Client: The site includes a tryptophan in a glycine-rich loop. It belongs to my target, a fimbrial protein from Enterobacterales: QPAIGIQTSLPGYLKALGLGLVNTAGGVSYLLSDSYGTDSRIATGVGISLSDSNGSTMNFVGWGGCAQTQDCLTTADAGWYPILTGASGNGSHSAGYNNYVHHFTATLKKLPNGHPTAGKIDATAYVLVKIQ

My starting antibody Fv is: VH: QVQLQQPGAELVKPGASVKLSCKASGYNFTYSYMNWVKQRPGQGLEWIGNILPYVGKINYNEKFKRKATLTVDTSSSTAYMQLSSLTSDDSAVYYCVRESLINWNTFYWGQGTLVTVSA VL: DIVMTQAAPSVSVTPGESVSISCRSSKSRDSKSLSRHLYWFLQRPGQSPQLLIYRASNRASGVPDRFSGSGSGTAFTLRISRVEAEDVGVYYCLQSLETPYTFGAGTKLELK

The two are predicted to dock like this:
Amino acid sequence: QPAIGIQTSLPGYLKALGLGLVNTAGGVSYLLSDSYGTDSRIATGVGISLSDSNGSTMNFVGWGGCAQTQDCLTTADAGWYPILTGASGNGSHSAGYNNYVHHFTATLKKLPNGHPTAGKIDATAYVLVKIQ
Amino acid sequence: QVQLQQPGAELVKPGASVKLSCKASGYNFTYSYMNWVKQRPGQGLEWIGNILPYVGKINYNEKFKRKATLTVDTSSSTAYMQLSSLTSDDSAVYYCVRESLINWNTFYWGQGTLVTVSA
Amino acid sequence: DIVMTQAAPSVSVTPGESVSISCRSSKSRDSKSLSRHLYWFLQRPGQSPQLLIYRASNRASGVPDRFSGSGSGTAFTLRISRVEAEDVGVYYCLQSLETPYTFGAGTKLELK
């Protein structure tokens, strides 16, 4: 079944690991700025939380564990979500094709045990589509 | 072509300290945990701790927290473990073990350093 | 700490036959994920350990297909079919789900 995932950058993943933000399936609870902790202009103590149209918190896809393997116990823990079910919206479509629209909300939040600092947020994520 | 170079042996006196080295090549040193493992003669394996060089995160087995100190030198891709206040119980082979954090999930072992604590 | 138990300190097998080596974990808060972090190593006499199985059931590169891993939850098995002389050594399981990482005590494989 086709799935969509939002993958962190590798440096962001390693920072998230160091902060305890990566679960045992390799999913990441917050997307961090690319230069988190190394560029003084970048805010720390905060990260981006992803949620679906129902307000349910989603995981980002990381770089270890289940990020690129089929042997995970669940896809949601690793940050993968089905494309063909749960989609909504009235997207345009080309002749002979169906459109599936997913709505995500990115919210800047204080990290668990974080002490927010002033600064920019400059984070990279990759949209991945997995076809069986 | 991962390579982990460890000295073959160290002979040290009780009460002294020793700093064991593990020079790495063939992979991105800062993006992998480096683990240290103890094996006394004829006995099993004990995990001492690890260090993730990219962020400086160190995890110690509580049993070794007052015995071992883990450091890295990223410019030379070398991991170090210092053992302090040596006793005969510290006589063992000490392995460095590279742990991949990316999907390939491998552990690659050095050949080990035999530490002998003798008066 | 997660305790890894290999109940048999040794097993003896006739060359060409099969043997199974078991490894069981103590409970943890996330024991369902343990198979993702369960490894088997072989230490041949005079050598450093080598990886045989990662994530409970996946053979490492260069490992013959007569080695297989299985299990889930808290119980895991390494099976060796058509045992050969080169398989002699001590087999260890390892969990890396939680720090401290812990090994089983080892199971020595001997030929009859």

Consultant: That is target Trp63. I call the antibody's heavy and light chains HC and LC, numbering each sequentially. Every structure and binding effect here is computed, not measured.

Client: What does HC Tyr54 to Met do?

Consultant: Predicted affinity decreases sharply. The tyrosine rests against target Pro11, Leu14 and Lys15, and its ring probably suits that helical surface. The methionine candidate has no reliable placement.

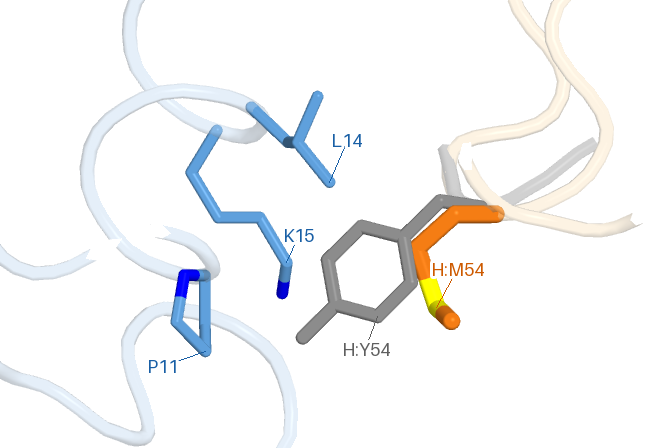
HC Tyr54 to Met, overlaid on the parent's pose by target Pro11, Leu14 and Lys15, with the old side chain gray, the new orange and target residues blue. In every panel, a dashed line is a polar contact in that particular model; the text follows the consensus of the predictions, so the two can differ.

Client: And HC Ile102 to Leu?

Consultant: It is predicted to be very harmful. Isoleucine only grazes target Leu10 and Trp63, and the new pose is uncertain, so contacts don't explain the loss.

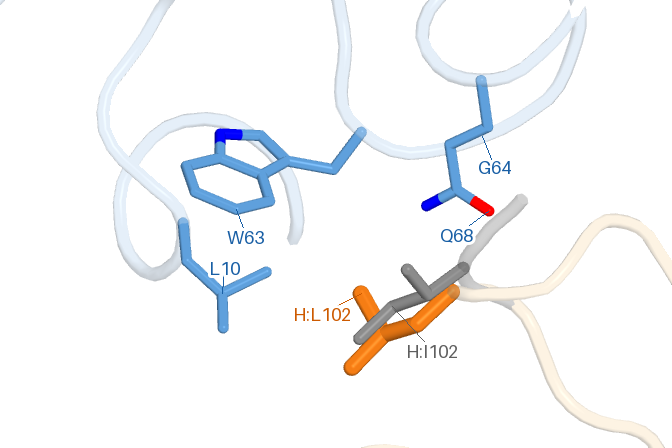
HC Ile102 to Leu, near target Leu10 and Trp63.

Client: HC Tyr33 to Lys?

Consultant: This swap is predicted to be helpful, and the candidate becomes the parent. Tyrosine has no steady contact, while lysine brushes target Leu17. LC Arg36 also leaves target Cys72. Neither change clearly explains the gain.

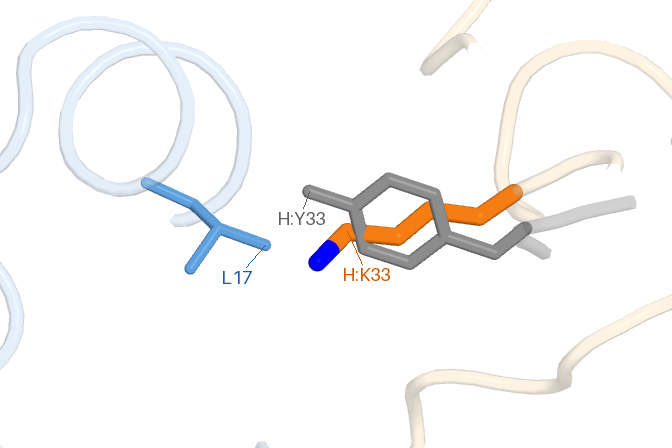
HC Tyr33 to Lys, beside target Leu17.

Client: What about HC Ile102 to Trp?

Consultant: Predicted binding is far weaker. In this parent, isoleucine sits against target Leu10. Tryptophan gives no trustworthy pose, perhaps because its shape doesn't fit.

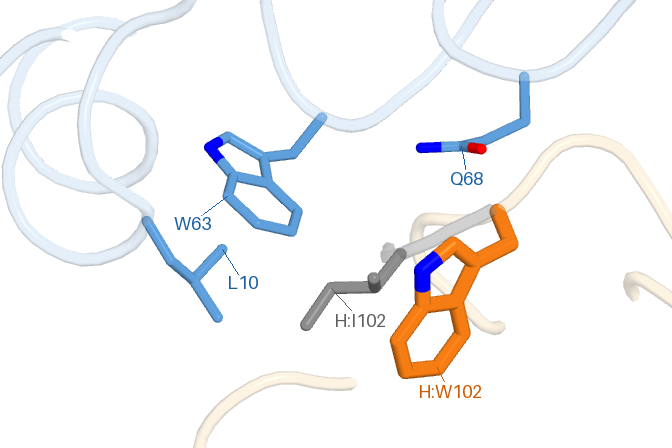
HC Ile102 to Trp, with target Leu10, Trp63 and Gln68.

Client: HC Asn103 to Thr, HC Asn105 to Ser and LC Arg36 to Phe together?

Consultant: They are predicted to be severely damaging. In the parent, HC Asn103 and Asn105 hydrogen-bond to the backbone of target Trp63 and Gly65 respectively, and LC Arg36 touches target Cys66. The candidate cannot be placed reliably, and no single swap can be blamed.

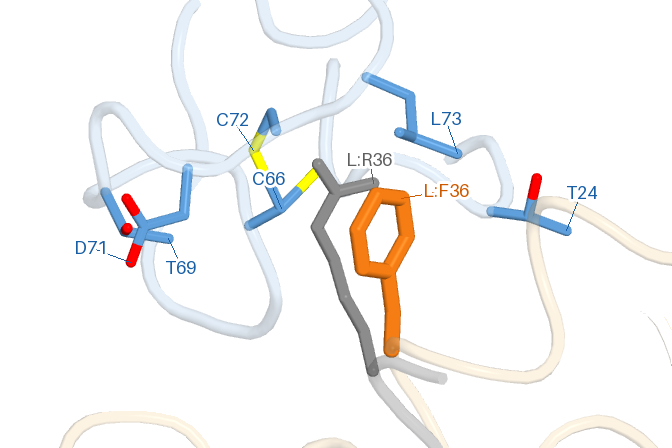
LC Arg36 to Phe, near target Thr24, Cys66 and Asp71.

Client: HC Asn103 to Asp, with LC Asp30 to Asn and LC Ser33 to Thr?

Consultant: Predicted affinity decreases steeply. The parent's HC Asn103 bonds to target Trp63, and both LC residues hydrogen-bond to target Thr24. The swaps look conservative, but two alter charge, and the pose becomes uncertain.

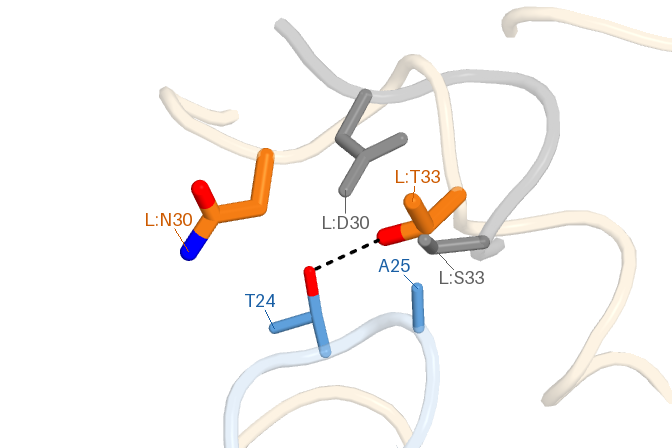
LC Ser33 to Thr and Asp30 to Asn, by target Thr24 and Ala25.

Client: HC Met34 to Ile, HC Trp104 to Phe and LC Arg36 to Tyr?

Consultant: The trio is predicted to be very harmful. HC position 34 has no steady contact either way. HC position 104 goes from grazing target Gln68 to resting on Thr69, and LC Tyr36 keeps target Cys66 while adding Ala25 and Cys72. HC Ile102 also meets target Trp63, and LC Arg55 bonds to target Gly65. These added contacts leave the loss unexplained.

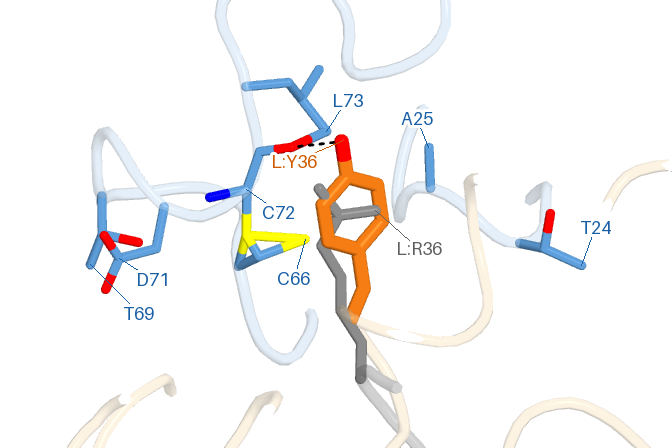
LC Arg36 to Tyr, with target Ala25, Cys66 and Cys72.

Client: How does HC Ile102 to Phe fare?

Consultant: Predicted binding is much weaker. The contact with target Leu10 gives way to an unreliable pose. Since even leucine fares badly, isoleucine's beta-branched shape may matter more than hydrophobicity alone.

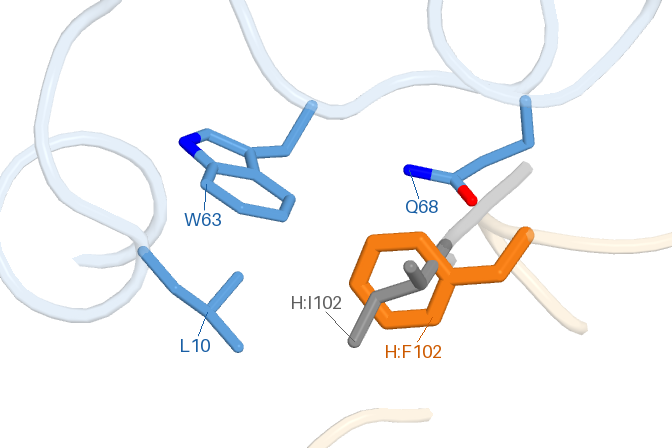
HC Ile102 to Phe, near target Leu10, Trp63 and Gln68.

Client: HC Tyr54 to Trp?

Consultant: That is predicted to be highly damaging. No dependable pose replaces tyrosine's fit against target Pro11, Leu14 and Lys15. Apparently neither a larger ring nor flexible methionine can stand in for it.

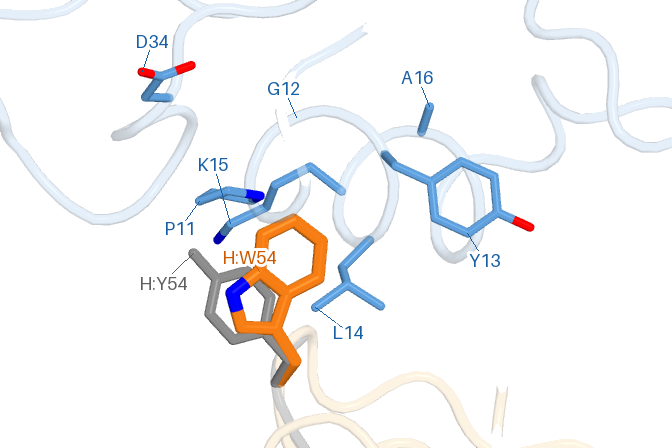
HC Tyr54 to Trp, overlaid on the parent's pose by target Pro11, Leu14 and Lys15.

Client: HC Asn103 to Thr by itself?

Consultant: Predicted affinity decreases greatly. Asparagine pairs its backbone with that of target Trp63, whereas threonine leaves the pose uncertain. Branching beside the main chain may hinder that close approach. This swap alone could account for the earlier loss in the trio containing it.

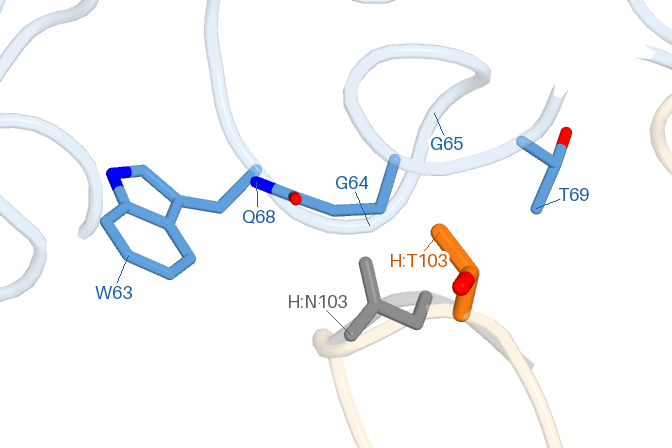
HC Asn103 to Thr, beside target Trp63, Gly64 and Gly65.

Client: HC Asn105 to Tyr, LC Ser33 to Ala and LC Leu97 to Ser?

Consultant: The set is predicted to be advantageous, and all three carry forward. HC position 105 loses its bond to target Gly65. At target Thr24, LC Ala33 trades a hydrogen bond for packing, LC Ser97 makes lighter contact than leucine, and LC Arg36 gains a hydrogen bond. That bond may offset the losses, but credit belongs to the group.

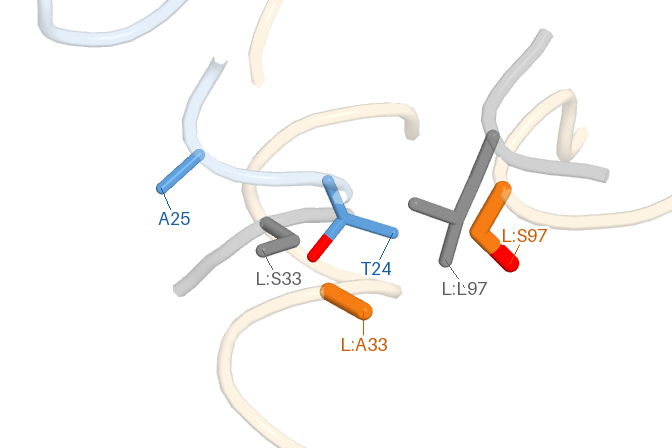
LC Ser33 to Ala and Leu97 to Ser, by target Thr24 and Ala25.

Client: HC Asn103 to Gly?

Consultant: Predicted binding is stronger, making this the parent. By now asparagine only skims target Trp63, Gly64 and Gln68. Glycine forms backbone-to-backbone hydrogen bonds with target Trp63 and Gly65, while HC Trp104 settles on target Cys66 and HC Tyr105 on target Gly64 and Gly65. Losing the side chain probably lets the two loops draw together.

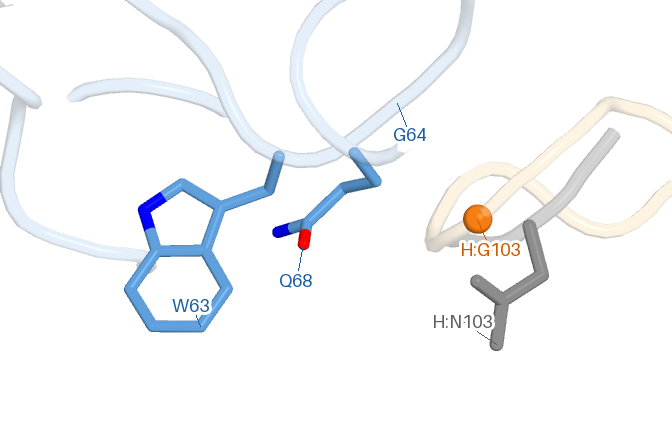
HC Asn103 to Gly, with target Trp63, Gly64 and Gln68.

Client: What about LC Ser97 to Leu?

Consultant: This reversal is predicted to be very harmful. Leucine presses more fully on target Thr24, and HC Trp104 gains target Thr69. However, LC Arg36 loses its hydrogen bond to target Thr24 and its salt bridge to Asp77, and HC Tyr105 leaves target Gly65. Small serine seems to give the arginine room.

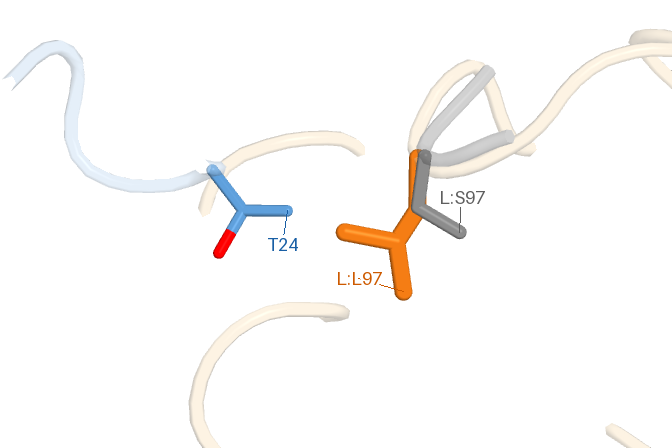
LC Ser97 to Leu, beside target Thr24.

Client: HC Leu101 to Val?

Consultant: Predicted affinity increases, and valine is kept. Both residues hydrogen-bond through their backbone to target Tyr13 and lie against Leu17. HC Lys33 and Leu52 now also close around target Leu17, possibly because valine takes less space.

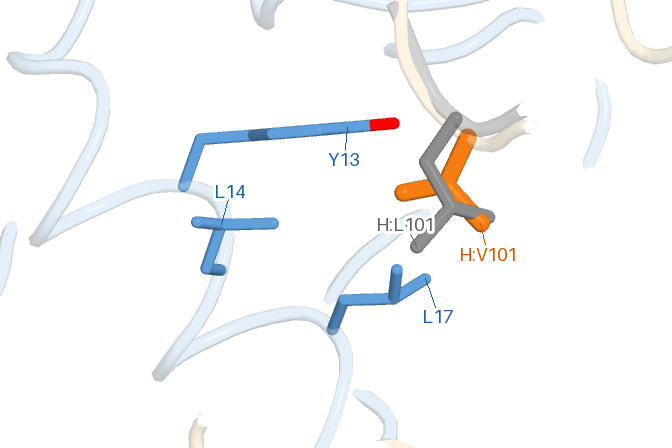
HC Leu101 to Val, with target Tyr13, Leu14 and Leu17.

Client: HC Val101 to Tyr, HC Gly103 to Tyr and LC His37 to Leu?

Consultant: Predicted binding is far weaker, so the parent stays. All three still touch the target, but each loses a hydrogen bond, to target Tyr13, Gly65 and Thr24 respectively, though the Trp63 bond survives. Packing apparently cannot replace those bonds, but each swap's share is unknown.

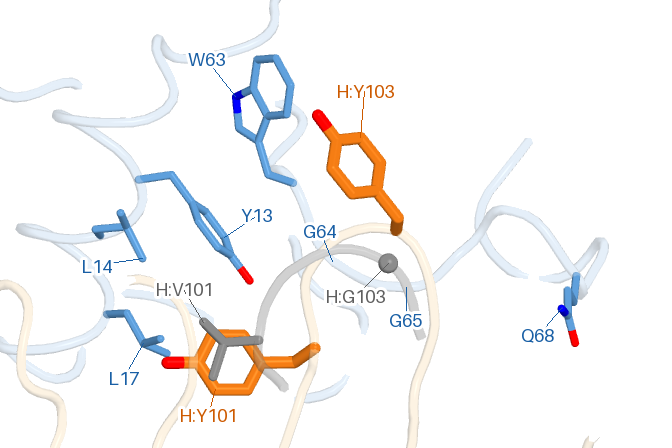
HC Val101 to Tyr and Gly103 to Tyr, near target Tyr13, Leu17, Trp63 and Gly65.

Client: Which design is best overall?

Consultant: The one carrying HC Lys33, Val101, Gly103 and Tyr105 with LC Ala33 and Ser97. Its predicted binding is far stronger than the starting design's, and its interface is modelled with confidence: VH: QVQLQQPGAELVKPGASVKLSCKASGYNFTYSKMNWVKQRPGQGLEWIGNILPYVGKINYNEKFKRKATLTVDTSSSTAYMQLSSLTSDDSAVYYCVRESVIGWYTFYWGQGTLVTVSA VL: DIVMTQAAPSVSVTPGESVSISCRSSKSRDSKALSRHLYWFLQRPGQSPQLLIYRASNRASGVPDRFSGSGSGTAFTLRISRVEAEDVGVYYCLQSSETPYTFGAGTKLELK

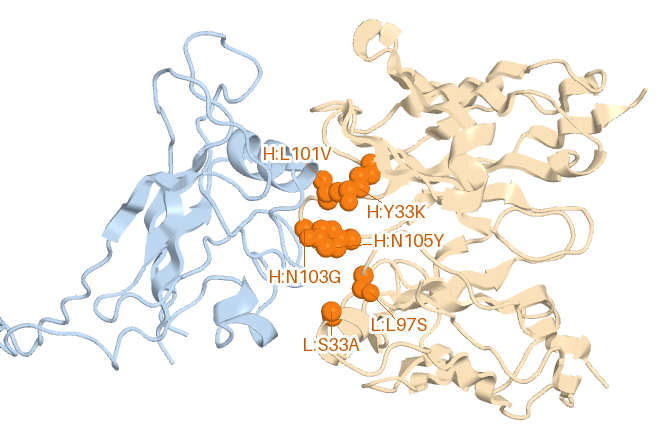
The final complex, with the target pale blue, the binder pale orange and side chains that differ from the start as orange spheres.

Client: So what does this target want from a binder?

Consultant: On the target's helical patch, the predictions favor closely fitted side chains: HC Tyr54 across Pro11, Leu14 and Lys15, HC Ile102 on Leu10, and compact HC Val101 joining HC Lys33 and Leu52 around Leu17. At the target's Trp63 loop, they favor HC Gly103 for backbone pairing, with aromatic HC Trp104 and Tyr105 alongside. Around target Thr24, they favor hydrogen bonds from LC Arg36 and His37, with a small residue at LC position 97. LC Arg36 and Arg55 add salt bridges to target Asp77 and Asp71 respectively.

The predictions argue against replacing HC Tyr54 or Ile102, placing threonine at HC position 103, restoring leucine at LC position 97, or adding bulk at the expense of those hydrogen bonds.